Q: What is the target?

A: It is a single-strand binding protein family member from Moraxella, possibly just one domain. The site is mostly beta strand, with a hydrophobic patch bordered by polar loops. All structures and binding changes described here are computational predictions, not observations.

Q: The target sequence is: MITMNVNLIGASSVNFTTDEGAKYDYIKLIVLLENKTGYGSTSQVFKYEVSSLELDKEFSFIEPNKVYPCELHGEFKSNGKTAEFVASKVIFKSQQAKN

The starting minibinder, 72 residues long, is: GYTEKEAEKLAEKIKEEIEKDPSKKDEFELDKYKVKDNFAIFSVKGGTYKGWYLIAVFDNDGKIAEVLVLPQ

Modelled complex:
Amino acid sequence: MITMNVNLIGASSVNFTTDEGAKYDYIKLIVLLENKTGYGSTSQVFKYEVSSLELDKEFSFIEPNKVYPCELHGEFKSNGKTAEFVASKVIFKSQQAKN
Amino acid sequence: GYTEKEAEKLAEKIKEEIEKDPSKKDEFELDKYKVKDNFAIFSVKGGTYKGWYLIAVFDNDGKIAEVLVLPQ
């Protein structure tokens, strides 16, 4: 189990089936990370491995132009040539979102 | 494939290489690591990226295929 503290700015559903019949059903998390080699922030997308149907239940309070500190729990998983972080739990911190 | 022992040897080699490189040692003071599949996950305890992870992904020849740097 790996944890990451990030600043969440959005979440979107992913739900589609390829022509070959492969199904993809998850949530994209859009976060800001500190830009350690420049100014401001960089952005990153992480997969949140839950049904996309959970989007409204878990994220409907998210507003544009607000930042929501959270702790992601998950694992790094191999995809053949590289690793990707895949979240299995999102814990919003007790602090309120700030402008 | 890789055994955990082979991956551990590669992880120690990466730590040594970073500690020797003047441009990287100020960015990464590596701490403990975990090995999984074909990659090693280092905690960074000092330098510019203190409090982040460095993830080294190895190819089948034991060379670094990719490096990821992400916050803790």

How do they meet?

A: The binder lays its sheet across the target's Phe76, with Met4 and Phe46 nearby, while a binder loop reaches the target's Lys36 and Thr37. Every substitution is in the binder, and each variant is compared with the parent, the best design so far.

Q: Phe39, on the second strand, packs against the target's Phe76, Lys77, Ser78 and Ala83. What does leucine in place of Phe39 do?

A: It is predicted to be helpful, and joins the parent. Leucine keeps those contacts except Lys77. The binder's Asn38 gains a hydrogen bond to the target's Gly80 backbone, and Val57 and Ala65 reach the target's Lys81, though Glu66 loses its bond to Thr82. A smaller side chain may let that target loop settle closer.

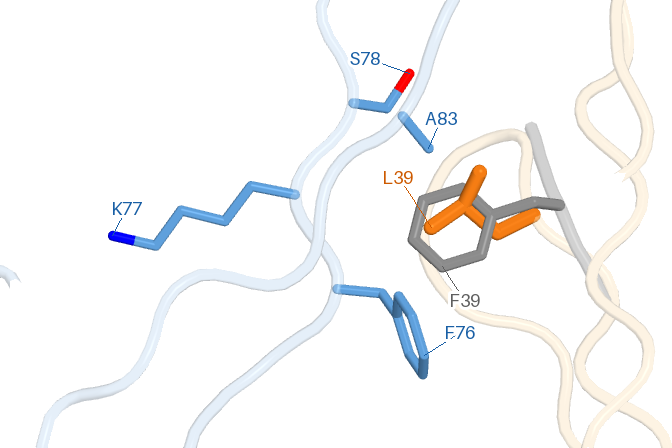
Leucine in place of Phe39 near target Phe76, Lys77, Ser78 and Ala83, with the old side chain gray, the new one orange and target residues blue. These views use one predicted model apiece and draw its polar contacts as dashes; the text counts only contacts that most of the models share.

Q: What about arginine in place of Lys36 and methionine in place of Ile55? The lysine forms a salt bridge with the target's Glu75 and bonds to its Phe76 backbone; the isoleucine touches Phe76.

A: The modelled interaction gets much weaker, and no reliable complex emerges. Arginine keeps the charge but may fit poorly, or the longer methionine may crowd Phe76.

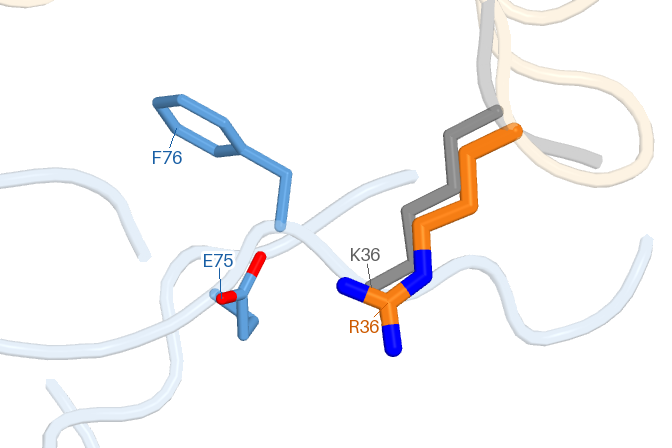
Arginine in place of Lys36, with target Glu75 and Phe76.

Q: Suppose we put serine in place of Asn38, serine in place of Leu39 and leucine in place of Pro71. Asn38 bonds to the target's Ser78 and Gly80, Leu39 meets Phe76, Ser78 and Ala83, and Pro71 rests on Met4 and Leu33.

A: This is expected to reduce affinity sharply, leaving the binder's placement uncertain. Losing leucine's hydrophobic cover or proline's rigidity could each contribute.

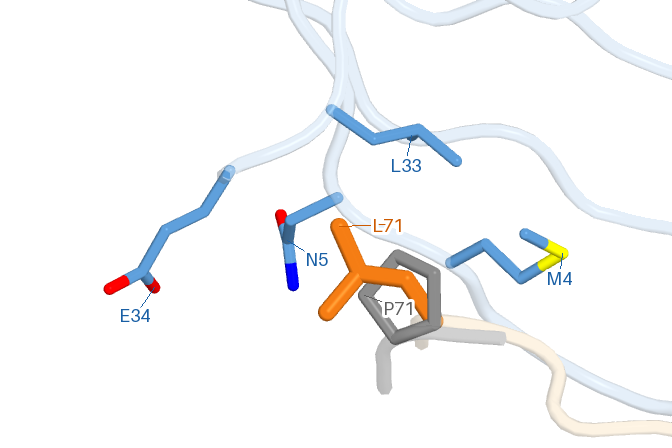
Leucine in place of Pro71, overlaid on the earlier pose, with target Met4, Asn5, Leu33 and Glu34.

Q: And arginine in place of Lys50, a loop residue with no steady target contact, plus valine in place of Ile55, which touches the target's Phe76?

A: The modelled interaction gets stronger, so both carry forward. Arg50 makes no lasting contact, and Val55 still touches Phe76. Valine may leave the ring more room, but the contacts don't explain the gain.

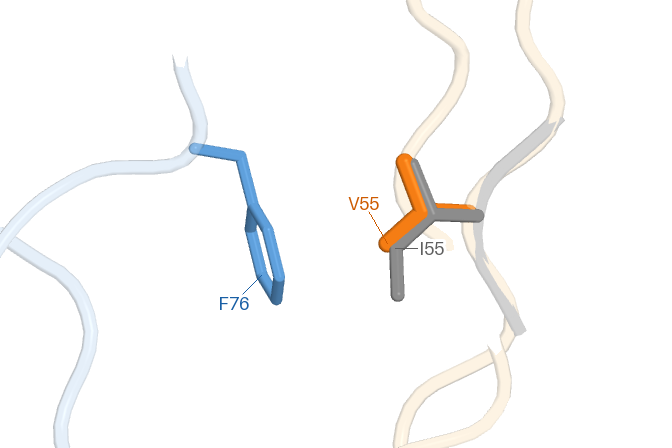
Valine in place of Ile55, beside target Phe76.

Q: Consider aspartate in place of Asn38, valine in place of Ala40, valine in place of Thr48 and histidine in place of Glu66. Asn38 bonds to the target's Ser78 and Gly80, and Ala40 has no steady contact. Thr48 packs on the target's Lys36 and bonds to it through its own backbone. Glu66 touches Thr82 and bonds to the Ala83 backbone.

A: Together they are expected to enhance affinity, and all enter the parent. Asp38 keeps only the Ser78 bond, Val40 stays clear, and Val48 preserves threonine's contacts. His66 adds packing on the target's Ala83, and the binder's Leu68 reaches Glu84, while Ala65 loses Lys81 and Leu70 loses Phe76. Better packing around the target's Ala83 may help, though no substitution can be singled out.

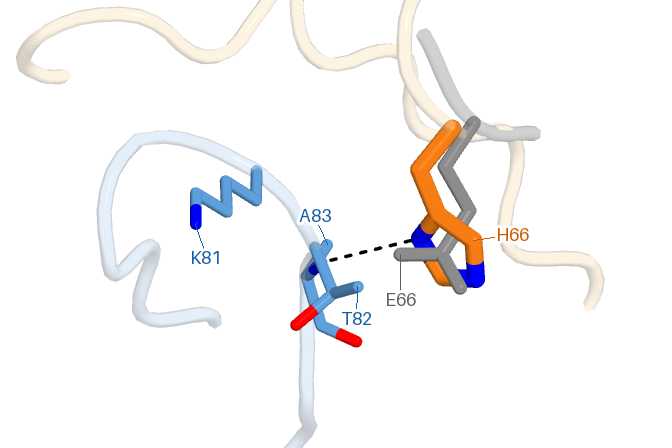
Histidine in place of Glu66, with target Lys81, Thr82 and Ala83.

Q: How about tyrosine in place of Leu39, arginine in place of Ile41, arginine in place of Tyr49 and lysine in place of Leu68? Tyr49 lies against the target's Lys36 and Thr37; the others all touch its Phe76.

A: The set is predicted to be very harmful, with no dependable binding arrangement. Burying charges beside a hydrophobic ring is a plausible cause.

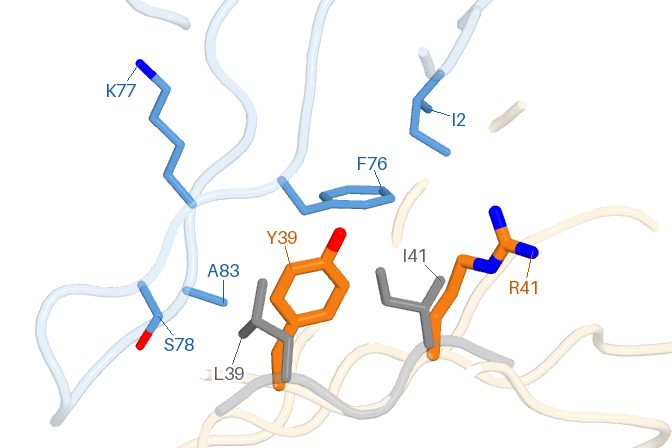
Tyrosine in place of Leu39 and arginine in place of Ile41, overlaid on the earlier pose near target Ile2, Phe76, Lys77, Ser78 and Ala83.

Q: Take serine in place of Tyr53, isoleucine in place of Leu68 and tyrosine in place of Leu70. Tyr53 contacts the target's Ile2 and Phe76 and bonds to the Thr3 backbone. Leu68 meets Phe76, Ala83 and Glu84, and Leu70 meets Met4 and Phe46.

A: Predicted affinity falls steeply, and the model cannot place the binder confidently. Serine probably leaves a gap, while tyrosine may overfill leucine's space.

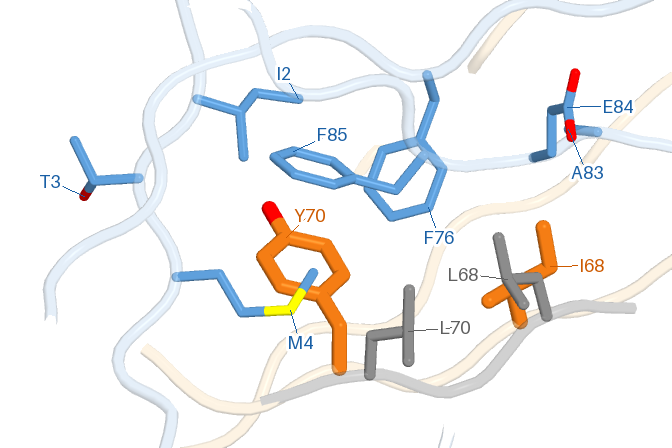
Tyrosine in place of Leu70 and isoleucine in place of Leu68, with target residues including Met4, Phe76 and Ala83.

Q: What does tryptophan in place of Leu70 do alone, at that contact with the target's Met4 and Phe46?

A: It is predicted to be severely harmful, with no trustworthy complex. Here the loss belongs to one substitution, and suggests that this hydrophobic space cannot take a large, rigid ring.

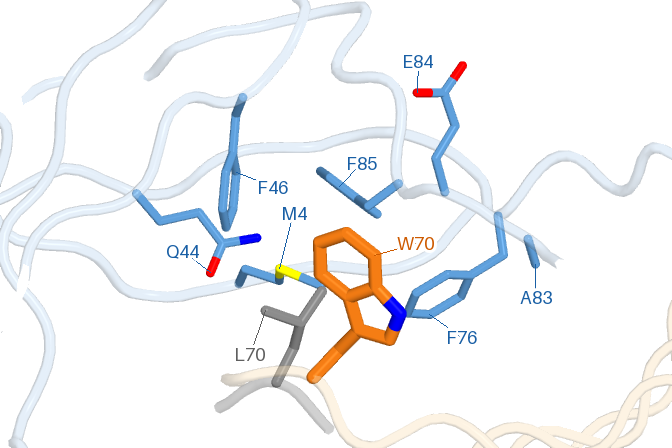
Tryptophan in place of Leu70, with target residues including Met4, Phe46 and Phe76.

Q: Asp38 bonds to the target's Ser78, and the terminal Gln72 bonds through its backbone to Asn5. What follows from leucine in place of Asp38 and phenylalanine in place of Gln72?

A: A much weaker modelled interaction, with no convincing pose. Leucine's side chain cannot hydrogen-bond to serine. Phenylalanine could keep the backbone bonds in principle, but its bulk may disturb them.

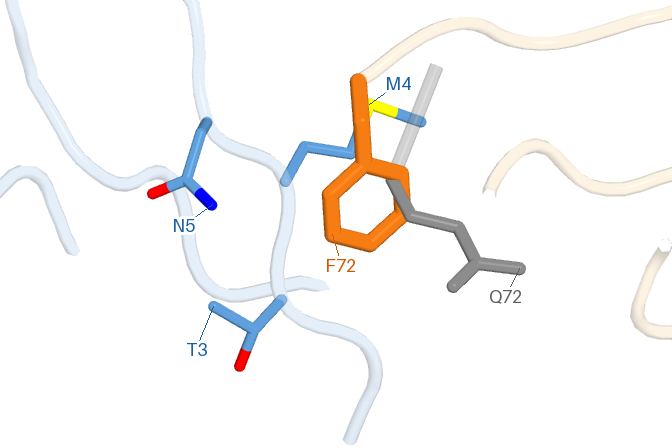
Phenylalanine in place of Gln72, with target Thr3, Met4 and Asn5.

Q: Glu27, in the second helix, only grazes the target's Thr37. What about arginine in place of Glu27?

A: That is predicted to be harmless, with no clear gain, so the parent stays. Arginine also just brushes Thr37, suggesting that charge matters little here.

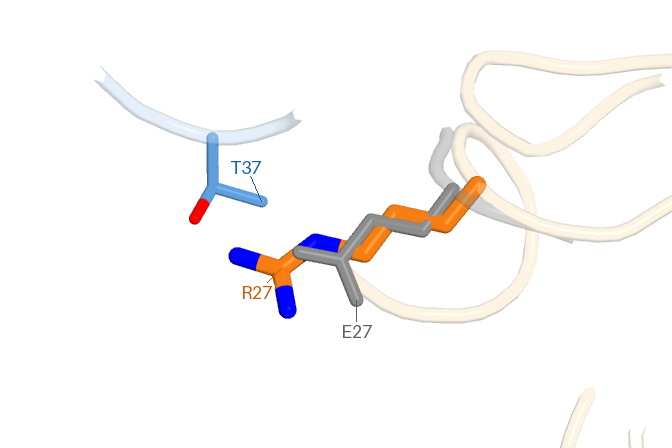
Arginine in place of Glu27, near target Thr37.

Q: And leucine in place of Ala7, asparagine in place of Gly51 and valine in place of Ile64? None of these steadily touches the target.

A: They are predicted to be helpful, and all are kept. The new residues make no steady contact either, so the interface offers no explanation. They might stabilize the binder's own fold.

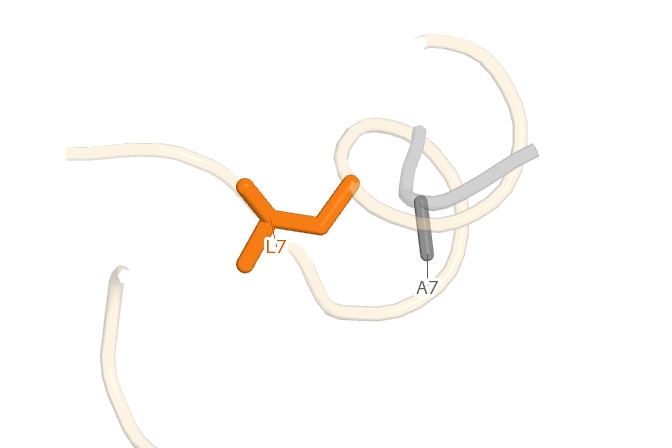
Leucine in place of Ala7, with no target residue close enough to draw.

Q: Now take arginine in place of Lys36, phenylalanine in place of Leu39, proline in place of Val48 and lysine in place of Tyr49. The binder's Lys36 meets the target's Glu75 and Phe76, and Leu39 touches Phe76, Lys77 and Ser78. Val48 and Tyr49 hold the target's Lys36.

A: The modelled interaction weakens greatly, and the pose becomes unreliable. Proline may distort the loop, and lysine brings positive charge beside the target's Lys36. Arginine at 36 again accompanies a large loss, though never on its own.

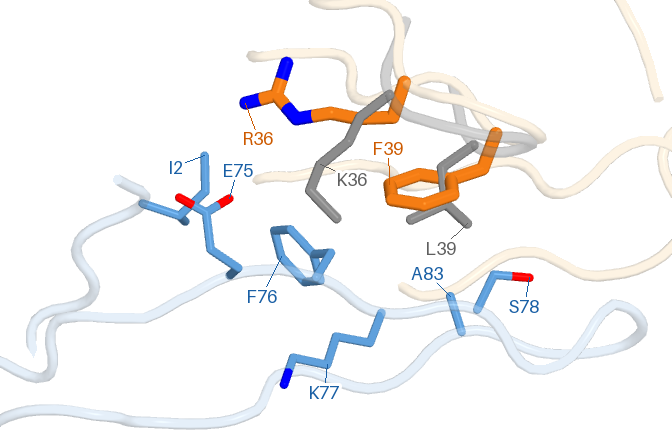
Phenylalanine in place of Leu39 and arginine in place of Lys36, with target residues including Glu75, Phe76 and Ser78.

Q: What of aspartate in place of Glu27, glutamate in place of Asp38, arginine in place of Tyr49 and tryptophan in place of Tyr53? In order, the old residues graze the target's Thr37, bond to Ser78, pack on Lys36 and Thr37, and meet Ile2, Thr3 and Phe76.

A: A large drop in affinity is expected. Trp53 keeps tyrosine's contacts, Arg49 forms a salt bridge with the target's Glu34, and Arg50 bonds to its Asn5 backbone. However, Asp27 and Glu38 lose contact, the binder's Lys36 loses its bond to Phe76, and Val48 releases the target's Lys36. The new bonds apparently cannot make up for these losses.

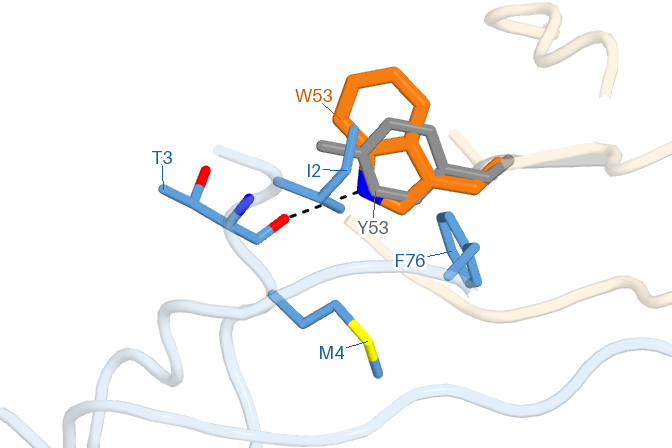
Tryptophan in place of Tyr53, with target Ile2, Thr3, Met4 and Phe76.

Q: Consider phenylalanine in place of Tyr53, threonine in place of His66, methionine in place of Leu68 and isoleucine in place of Leu70. The old residues span the target's Ile2, Thr3, Met4, Phe46, Phe76 and Thr82 through Glu84.

A: These are predicted to be very harmful, and no well-supported complex forms. Phenylalanine lacks the hydroxyl for bonding to the target's Thr3 backbone, and the others alter the shape of a packing strand. Hydrophobic character alone seems insufficient.

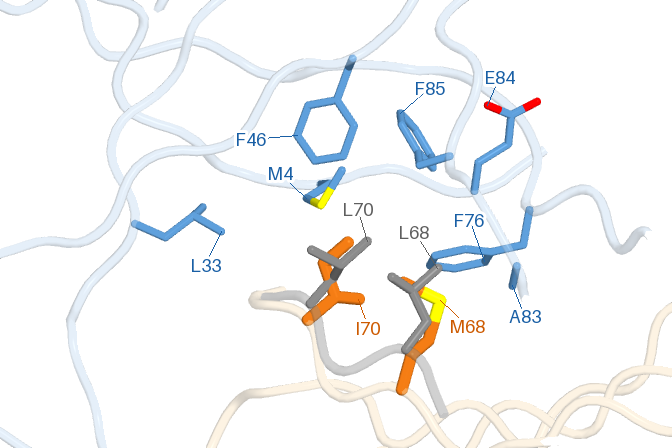
Isoleucine in place of Leu70 and methionine in place of Leu68, with target residues including Met4, Phe46, Phe76 and Ala83.

Q: How do lysine in place of Glu16, valine in place of Ser23 and tyrosine in place of Ser43 fare? None of the originals has a steady target contact.

A: They are expected to reduce affinity greatly. Lys16 and Val23 stay clear, while Tyr43 skims the target's Ile2. The binder's Arg50 gains a bond to the target's Asn5 and Tyr53 reaches Met4, but Val48 and Tyr49 both lose the target's Lys36. The added ring may displace that binder loop.

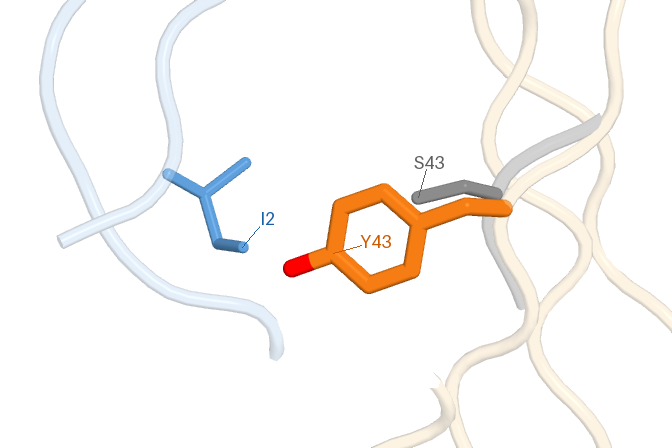
Tyrosine in place of Ser43, near target Ile2.

Q: The binder's Lys34, on the first strand, has no lasting contact. What about glutamate in place of Lys34?

A: The modelled interaction is essentially unchanged, and the parent stays. Glutamate only brushes the target's Ile2, probably too lightly to matter.

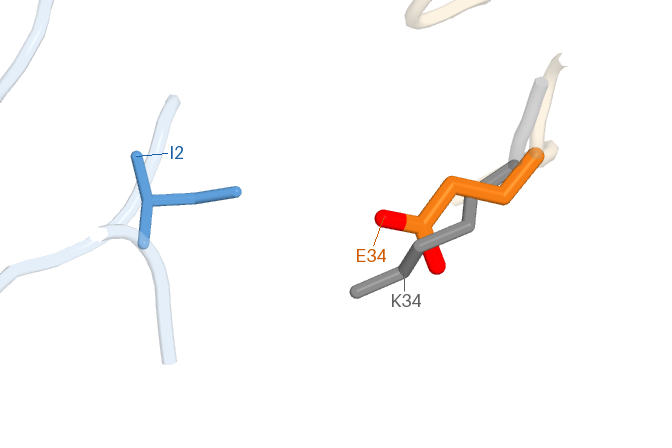
Glutamate in place of Lys34, near target Ile2.

Q: And asparagine in place of Lys20, a first-helix residue without steady target contact?

A: It is predicted to be harmless, but is not adopted. Asparagine also stays clear of the target, which likely explains the indifference.

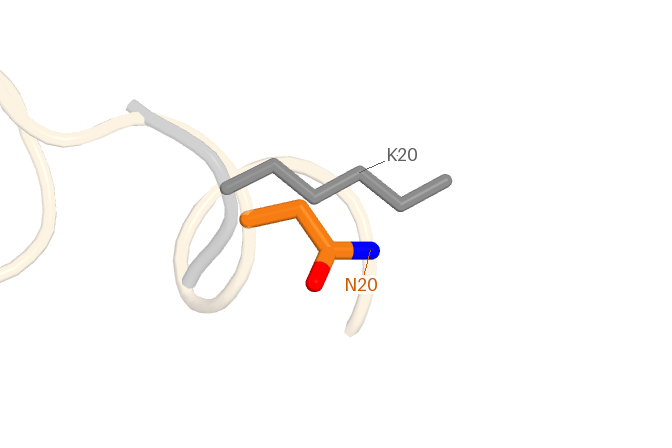
Asparagine in place of Lys20, with no target residue within drawing range.

Q: What about leucine in place of Lys24, asparagine in place of Lys36 and glutamine in place of His66? Lys24 has no steady contact, Lys36 meets the target's Glu75 and Phe76 backbone, and His66 packs on Thr82 and Ala83.

A: The modelled interaction gets far weaker. Leu24 stays clear, and Asn36 loses Glu75 and the backbone bond, merely grazing Phe76. Gln66 still touches Thr82 and bonds to the Ala83 backbone but no longer packs on Ala83. The binder's Leu68 loses Glu84, although Tyr53 gains Met4 and Leu70 regains Phe76. Asparagine may be too short to do lysine's job.

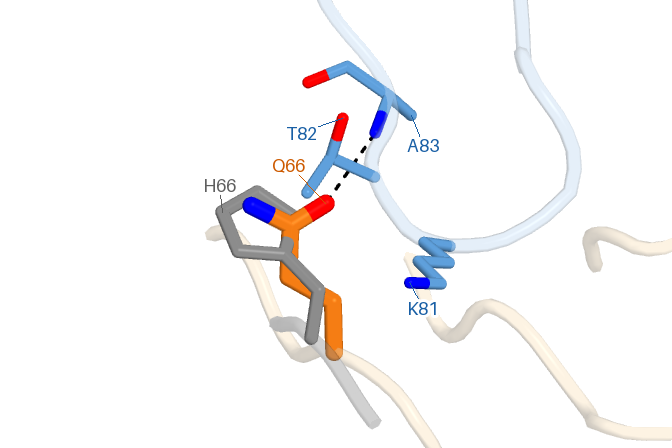
Glutamine in place of His66, with target Lys81, Thr82 and Ala83.

Q: Which design is best overall?

A: The parent carrying Leu7, Asp38, Leu39, Val40, Val48, Arg50, Asn51, Val55, Val64 and His66. It is predicted to bind far better than the start, with a confidently modelled interface. Its sequence is: GYTEKELEKLAEKIKEEIEKDPSKKDEFELDKYKVKDDLVIFSVKGGVYRNWYLVAVFDNDGKVAHVLVLPQ

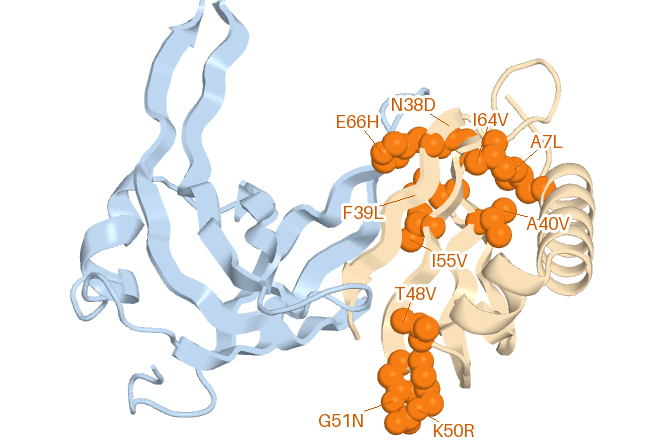
The final complex, with the target pale blue, the binder pale orange and side chains differing from the start as orange spheres.

Q: What does this target want from a binder?

A: The predictions favor modest hydrophobic side chains around the target's Phe76, supplied by Leu39, Ile41, Val55 and Leu68, with Leu70 against the target's Met4 and Phe46 and Pro71 against Met4 and Leu33. Tyr53 offers both a packing ring and a hydroxyl for the target's Thr3 backbone.

Around that core, they favor the binder's long Lys36 reaching the target's Glu75 and Phe76 backbone, a short hydrogen-bonding side chain at 38 for Ser78, and His66 against Thr82 and Ala83. The Gln72 backbone pairs with the target's Asn5, while Val48, Tyr49 and Trp52 hold the target's Lys36.

The clearest thing to avoid is tryptophan at 70. With less certainty, since the substitutions came in groups, the predictions also disfavor charges beside the target's Phe76, replacing the binder's Lys36, and anything that pulls the 48–49 loop off the target's Lys36.